# Reshaping an antibody interface against a HicA family toxin

The surface this antibody covers is built around a helix rich in lysine and arginine, with neighbouring strands and loops that add histidines and nonpolar side chains. It belongs to a HicA family addiction module toxin from the Parcubacteria group.

Target sequence: MSPKQKLLNARELTSLAKQVGFVLSRQKGSHMIFYHATGTRLTIPDHGSKPLHPKIVKRILKDIDDATTP

Starting Fv: VH: QVQLVQSGAEVKKPGASVKVSCKASGYFPPYSFLHWVRQAPGQGLEWMGEIDLFKGTTNYNEKFNTRVTMTRDTSTSTVYMELSSLRSEDTAVYYCVLATLDEDDELSNYWGQGTTVTVSS VL: DIQLTQSPSFLSASVGDRVTITCSASTSDDDLEWYQQKPGKAPKLLIYTVSTLQSGVPSRFSGSGSGTEFTLTISSLQPEDFATYYCHQEDSSSATFGQGTKLEIK

Folding the sequences together gives this model.
């Protein structure tokens, strides 16, 4: 049986983003805006511990992964 | 209010190209993706690809990868889908679909009215 | 690559009937949606995240399922429910619709 899809909140996604070098630059309302040394920008909606929509989580995770590729 | 208005019907010959436009009106939060979905007569829905309205990056269905190009013009809030080397099986209604965050940061989908492209000799 | 198989492909039913349509996915994902399409019209989102009704969708529609098996149920068919229904799933780089289930009046 495959593992269940994990729902992630802003805190968890922030932790993952920082692990690969994203740095919080500013907050625009509820949106946290991060930059990577490559110039890549990442936005995470911050609603505390409320899990984000799975499609949004997938997009953020892909952005995190893409920042580590040449 | 978000609204999507697509360009009008097109009639093309095999081997030609078609460029369908999708003009969006309204506010676009950072997570906004515009998809293209087509439907041949009597057939089901077929996802063609997407463009990230913020980054401009694209992902295409492998079936169309060599023939499709999606671009955006931020000054006119318009997205374009161009399909080249047209064949009769490309005859279909082409829809643009906007996936974007609403004011509560919930994902919402908005569909254009569809553009009929007919490929015939 | 995501693969979605709907069952049945065609269904004949009467007003007032309870109808069940199934979708089998190659990927275990909570991002399963159901769309309704009437002839000549763009598809309309009915249900997202397996079981959440889109705003304005009548409560006779419901979704359920987990893992790779999902179900759309219409508890009491109305004349306006005769349409084609599609399940849909996507990941961060691709998306797929099921082949559709055409629901016709008996």
């Amino acid at each position: 049986m495959s593992p269940k899809q994990k729902l992630l909140n802003a805190r968890e996604l922030t932790s993952l983003a920082k692990q690969v070098g994203f740095v919080l630059s500013r907050q625009k309302g509820s949106h946290m805006i991060f930059y990577h040394a490559t110039g890549t920008r990442l936005t995470i909606p911050d609603h505390g511990s409320k899990p984000l929509h799975p499609k949004i989580v997938k997009r953020i995770l892909k952005d995190i992964d893409d920042a580590t590729t040449p | 209010q978000v609204q999507l208005v697509q360009s009008g019907a097109e009639v093309k010959k095999p081997g030609a190209s078609v460029k369908v436009s999708c003009k969006a009106s309204g506010y676009f939060p950072p997570y906004s993706f515009l998809h293209w979905v087509r439907q041949a007569p009597g057939q089901g829905l077929e996802w063609m690809g997407e463009i990230d309205l913020f980054k401009g990056t694209t992902n295409y269905n492998e079936k169309f990868n060599t023939r499709v190009t999606m671009t955006r013009d931020t000054s006119t809030s318009t997205v374009y889908m161009e399909l080249s080397s047209l064949r009769s099986e490309d005859t279909a209604v082409y829809y643009c679909v906007l996936a974007t965050l609403d004011e509560d940061d919930e994902l919402s989908n908005y569909w254009g009215q569809g553009t009929t492209v007919t490929v015939s000799s | 690559d995501i693969q979605l198989t709907q069952s049945p492909s065609f269904l004949s039913a009467s007003v007032g009937d309870r109808v069940t349509i199934t979708c089998s996915a190659s990927t275990s994902d909570d991002d399963l949606e159901w769309y309704q399409q009437k002839p000549g019209k763009a598809p309309k989102l009915l249900i997202y995240t397996v079981s959440t009704l889109q705003s304005g969708v009548p409560s006779r529609f419901s979704g359920s399922g987990s893992g790779t098996e999902f179900t759309l149920t219409i508890s009491s068919l109305q004349p306006e429910d005769f349409a084609t229904y599609y399940c849909h799933q996507e990941d961060s780089s691709s998306a797929t619709f099921g082949q559709g289930t055409k629901l016709e009046i008996k």

All structures and binding outcomes here come from computational prediction, not from measurement. Binder residues are labelled VH or VL and numbered sequentially along each chain. Each step applies substitutions to the template, meaning the best design so far.

## Step 1: VH P30L + D105L

VH Pro30 rests against target His31 and Thr43, while VH Asp105 hydrogen-bonds to target Ser30, His31 and His47. With leucine at both sites, the variant underperforms the template in silico.

No reliable pose emerges. Losing proline's rigidity or aspartate's hydrogen bonds could be responsible.

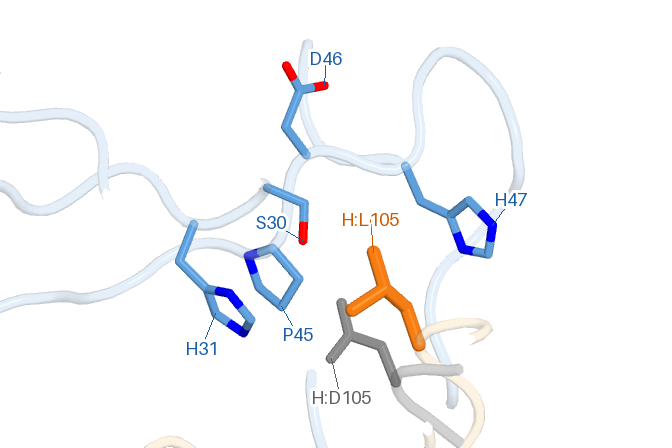
VH D105L is shown near target Ser30, His31 and His47, with the old side chain gray, the new one orange and target residues blue. Each close-up shows one of several predicted models, with close polar atoms joined by dashes; the discussion ignores those that don't recur across predictions.

## Step 2: VH F33Y + D102W

VH Phe33 lies against target Arg59, and VH Asp102 has no stable target contact. This pair underperforms in silico.

The binder's placement is uncertain, so contacts cannot show whether the added hydroxyl or the bulky indole is at fault.

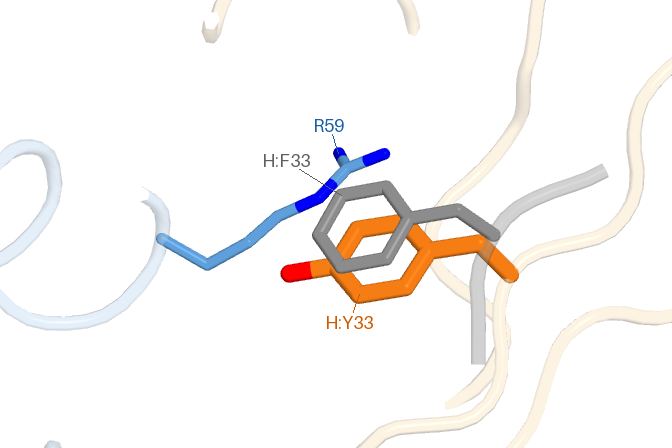
VH F33Y is shown beside target Arg59.

## Step 3: VH F33L + L101Y + VL S28T + S92G

VH Phe33 touches target Arg59, VH Leu101 meets target Ile56, and VL Ser92 lies against target Lys58 and Lys62. VL Ser28 has no lasting partner. In silico, the combination underperforms the template.

The complex is not dependably modelled. Removing one ring and adding another may disturb the fit against the helix.

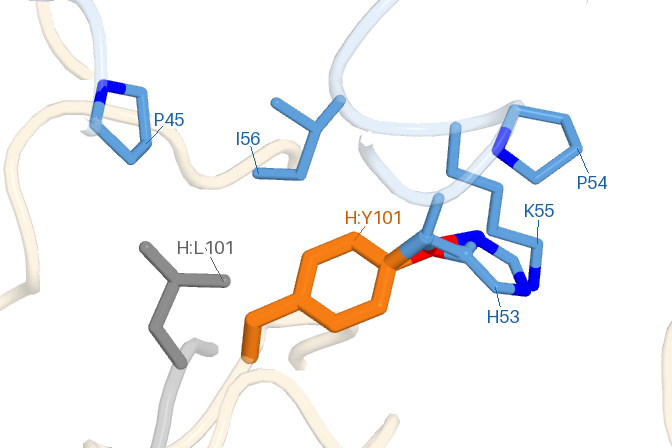
VH L101Y is shown near target His53, Lys55 and Ile56.

## Step 4: VH K55R + L101F + VL Y48R + E90F

VH Lys55 forms a salt bridge with target Asp63, VH Leu101 contacts target Ile56, and VL Tyr48 grazes target His53. VL Glu90 contacts target Lys55 and Lys58 and pairs with target Arg59. The result underperforms in silico.

No clear binding mode appears. Adding a positive charge and removing a negative one plausibly works against such a basic surface.

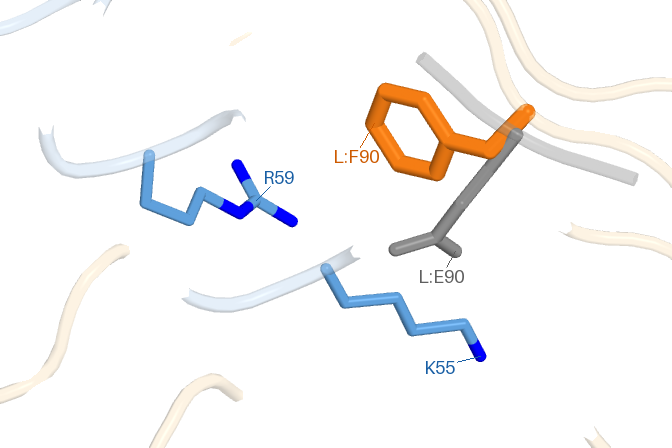
VL E90F is overlaid on the template's pose beside target Lys55 and Arg59.

## Step 5: VH F33H + VL D91S

Histidine replaces the VH Phe33 ring next to target Arg59, and serine replaces VL Asp91, which brushes target Lys58. The template outperforms this variant in silico.

Without a trustworthy pose, a poorer fit of the smaller, more polar ring is only one possible explanation.

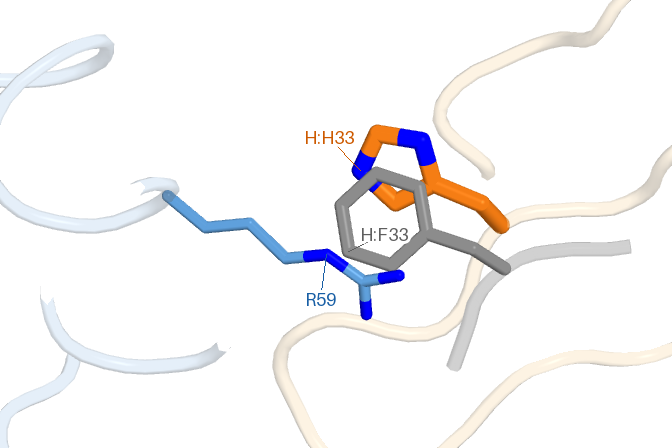
VH F33H is shown next to target Arg59.

## Step 6: VH Y31K + F33W + D104Q + VL D91Q

VH Tyr31 hydrogen-bonds to the backbone of target Thr43 and sits against target Ile56, Arg59 and Ile60. VH Phe33 also meets that arginine, while VH Asp104 and VL Asp91 skim target His47 and Lys58, respectively. The design underperforms in silico, leaving the starting Fv as the template.

Its pose is unresolved. Lysine probably makes a poor stand-in for a ring lodged between isoleucines and an arginine.

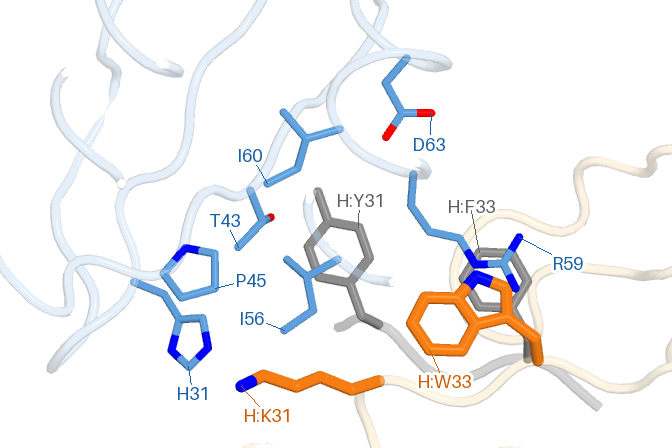
VH Y31K + F33W is shown with target Thr43, Ile56, Arg59 and Ile60.

## Step 7: VH Y31F + F33W + L101I + D105M

In CDR-H1, VH Tyr31 bonds to the backbone of target Thr43 and shares target Arg59 with VH Phe33. In CDR-H3, VH Leu101 touches target Ile56, and VH Asp105 bonds to target Ser30, His31 and His47. This variant outperforms the template in silico and replaces it.

The pose shifts. VH Met105 spreads across target Pro45, His47, Leu52, His53 and Ile56, while VH Phe31 contacts target Thr43, Pro45, Ile56 and Arg59. VH Trp33 meets target Lys55, and VH Ile101 reaches target His53 and Ile56.

Elsewhere, VH Asp52 takes over the salt bridge to target Arg59 from VH Glu50, VH Glu103 bonds to target Ser30, and VH Glu106 releases target Lys50. Broader nonpolar coverage around target Ile56 likely helps, though no single substitution can be credited.

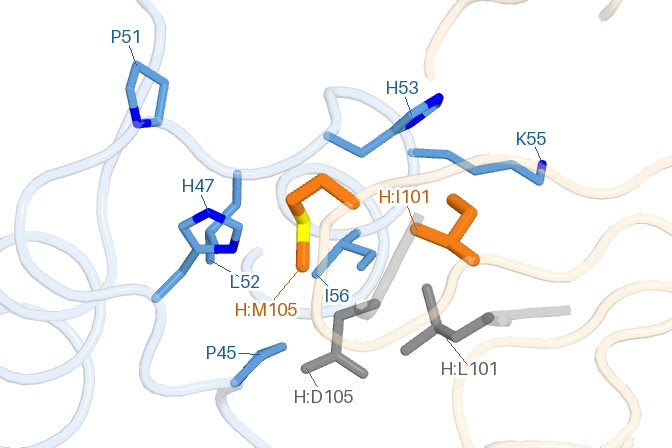
VH D105M + L101I is shown among target Pro45, His47, Leu52, His53 and Ile56.

## Step 8: VH F31H + VL D29W + D31Q

VH Phe31 sits among target Thr43, Pro45, Ile56 and Arg59, and both VL aspartates form salt bridges with target Lys58. The variant underperforms in silico by a wide margin.

It cannot be placed reliably on the target. Neutralizing the acids while making the ring more polar may undermine both charge pairing and packing.

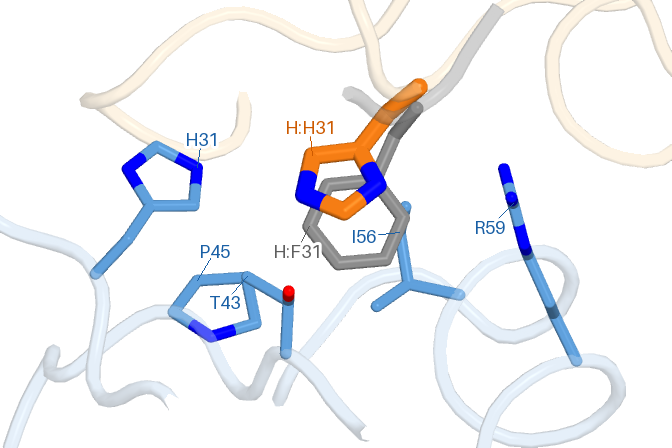
VH F31H is shown with target Thr43, Pro45, Ile56 and Arg59.

## Step 9: VH T100V + VL Y48H

VH Thr100 has no persistent target contact, and the framework residue VL Tyr48 only just reaches target His53. In silico, the pair outperforms the template, and both substitutions carry forward.

VL His48 hydrogen-bonds to target His53, and VL Asp31 and Glu33 regain salt bridges to target Lys55 that the starting Fv had. The smaller ring may let VL settle closer. VH Val100 still has no regular partner, but could contribute indirectly.

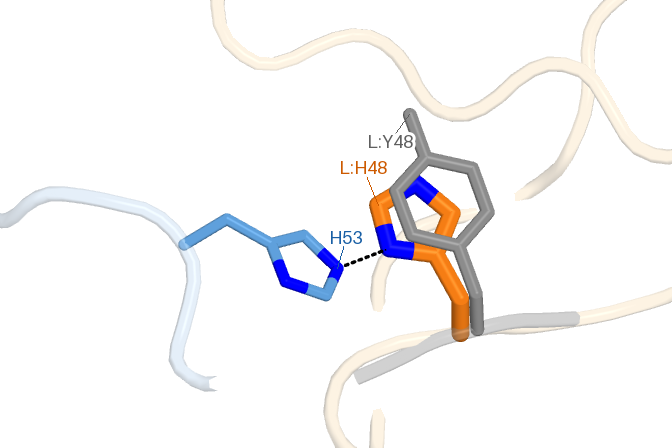
VL Y48H is shown beside target His53.

## Step 10: VL S28T + D30A + D91E

VL Ser28 brushes target Ser2 through Gln5, VL Asp30 makes a backbone hydrogen bond with target Gln5, and VL Asp91 grazes target Lys58. These substitutions underperform in silico.

VL Thr28 finds no stable contact, VL Ala30 skims target Lys6 and Pro54, and VL Glu91 remains marginal. Target Lys55 trades its salt bridge with VL Asp31 for one with VH Glu50, suggesting that CDR-L1 sits less snugly.

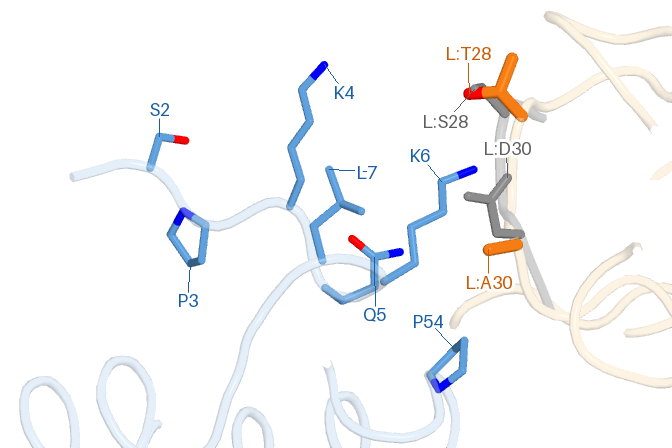
VL D30A + S28T is shown near target Ser2 through Leu7 and Pro54.

## Step 11: VH F31W + VL D31G

VH Phe31 contacts target His31, Thr43, Pro45, Ile56 and Arg59. VL Asp31 touches target Pro54 and bridges to target Lys55 and Lys58. The new design greatly underperforms in silico.

VH Trp31 keeps broad contact and hydrogen-bonds to target His31, but VL Gly31 disengages. VL Glu33 also loses target Lys55, and VH Met105 loses target Pro45. The missing salt bridges are a likely cost, and the larger ring may crowd its neighbours.

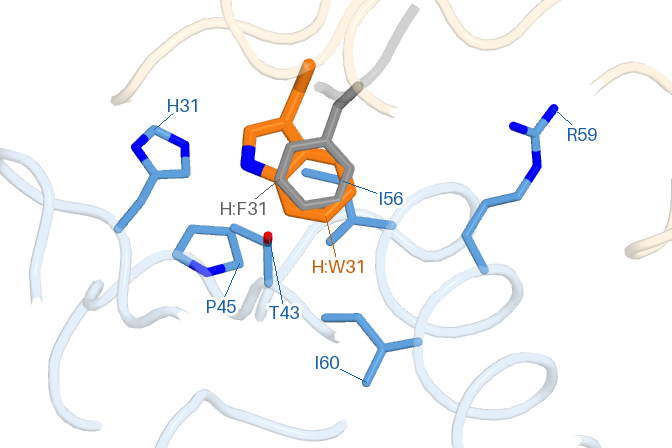
VH F31W is shown with target His31, Thr43, Pro45, Ile56 and Ile60.

## Step 12: VH F31Y + W33F + I101L + M105D

These substitutions restore the starting residues at the sites changed in step 7, which now cover target Pro45, Leu52, His53, Lys55, Ile56 and Arg59. The reversal underperforms heavily in silico.

VH Tyr31 recovers its bond to the backbone of target Thr43, but VH Asp105 makes only glancing contacts, without its original hydrogen bonds. Target Arg59 switches back from VH Asp52 to VH Glu50. The result supports the value of the nonpolar set as a group.

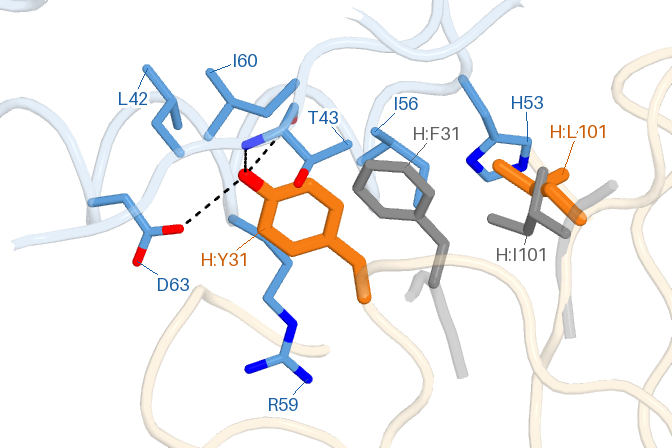
VH F31Y + I101L is shown with target Thr43, His53, Ile56 and Arg59.

## Step 13: VH W33D + E103R + VL E90S

VH Trp33 leans on target Lys55 and Arg59, and VH Glu103 hydrogen-bonds with target Ser30 and His47. VL Glu90 pairs with target Lys55 and makes a backbone hydrogen bond with target Lys58. The template far outperforms this variant in silico.

No convincing pose results. Losing the indole and placing arginine by a histidine-rich edge could both hurt, as could removing the VL acid.

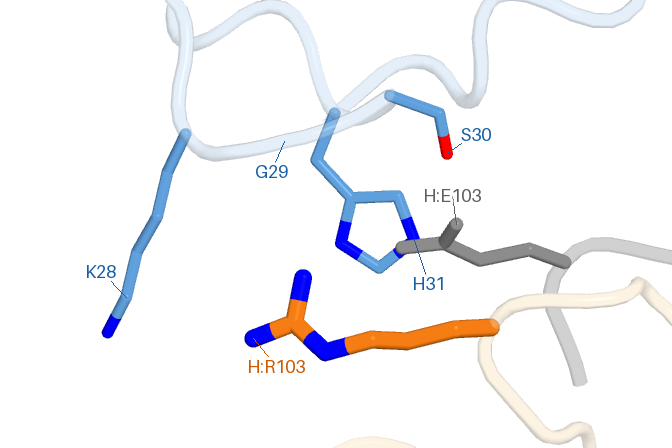
VH E103R is overlaid on the template's pose near target Lys28, Ser30 and His31.

## Step 14: VH F54I + VL S28D + D91P

The old residues all make faint contacts: VH Phe54 with target Arg41 and Arg59, VL Ser28 with the target's N-terminus, and VL Asp91 with target Lys58. The combination outperforms the template in silico and is carried forward.

VL Asp28 settles against target Lys4, while VH Ile54 and VL Pro91 stay peripheral. An acid near lysine may be favorable, and proline may stiffen CDR-L3, but the contacts explain little of the gain.

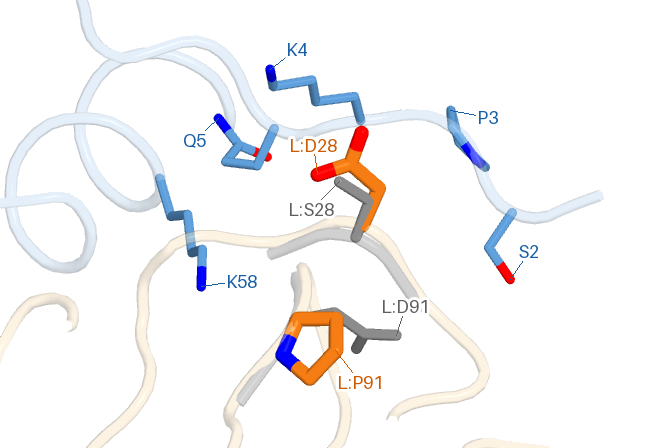
VL S28D + D91P is shown with target Ser2 through Gln5 and Lys58.

## Step 15: VH M105V + VL D29Y + D31Q

VH Met105 spans target Pro45, His47, Leu52, His53 and Ile56. Both VL aspartates pair with target Lys58, and VL Asp31 also with target Lys55. In silico, this variant underperforms markedly.

VH Val105 loses hold of the target, VL Tyr29 rests on target Pro54, and VL Gln31 grazes target His53. The VL Glu33 salt bridge and VL His48 hydrogen bond vanish, although VH Glu50 picks up target Lys55. Valine is probably too short, and the neutral VL residues cannot replace the charge pairs.

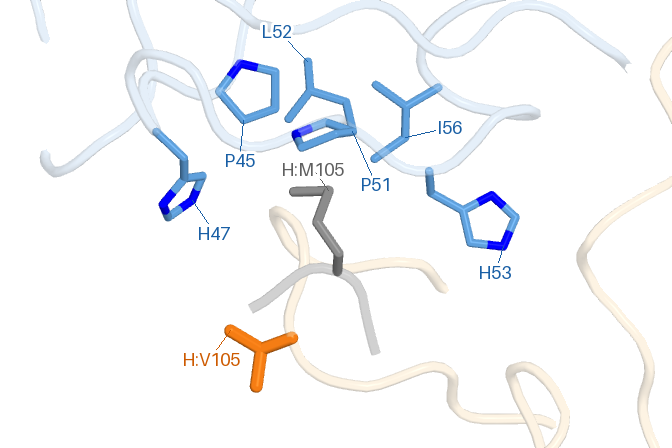
VH M105V is shown among target Pro45, His47, Leu52, His53 and Ile56.

## The resulting design

The best design is the template from step 14, which far outperforms the start in silico, with a moderately confident predicted interface. It carries VH Y31F + F33W + F54I + T100V + L101I + D105M and VL S28D + Y48H + D91P.

Final Fv: VH: QVQLVQSGAEVKKPGASVKVSCKASGYFPPFSWLHWVRQAPGQGLEWMGEIDLIKGTTNYNEKFNTRVTMTRDTSTSTVYMELSSLRSEDTAVYYCVLAVIDEDMELSNYWGQGTTVTVSS VL: DIQLTQSPSFLSASVGDRVTITCSASTDDDDLEWYQQKPGKAPKLLIHTVSTLQSGVPSRFSGSGSGTEFTLTISSLQPEDFATYYCHQEPSSSATFGQGTKLEIK

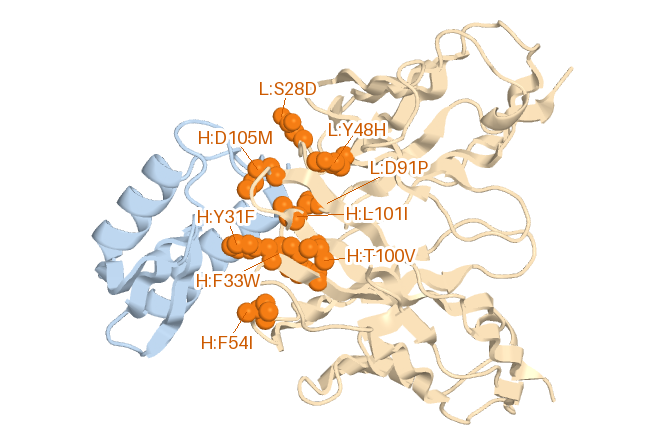
The final complex is shown with the target pale blue, the binder pale orange and side chains that differ from the start as orange spheres.

## What this target wants from a binder

The predictions favor nonpolar coverage around target Pro45 and Ile56, supplied jointly by aromatic VH Phe31 and Trp33, branched VH Ile101 and long, flexible VH Met105. They also favor acids facing the basic helix: VL Asp29, Asp31, Glu33 and Glu90 around target Lys55 and Lys58, and VH Asp52 at target Arg59. At the rim, VL His48 bonds to target His53, VH Glu103 to target Ser30, and VH Lys55 pairs with target Asp63.

The predictions argue against neutralizing VL Asp31, since every variant that does so underperforms by a large margin. They also discourage short side chains at VH 105 and charged, more polar or larger replacements for VH Phe31. Because the substitutions come in groups, these preferences are inferences and depend on context: VH F33W appears in both an underperforming and an outperforming design.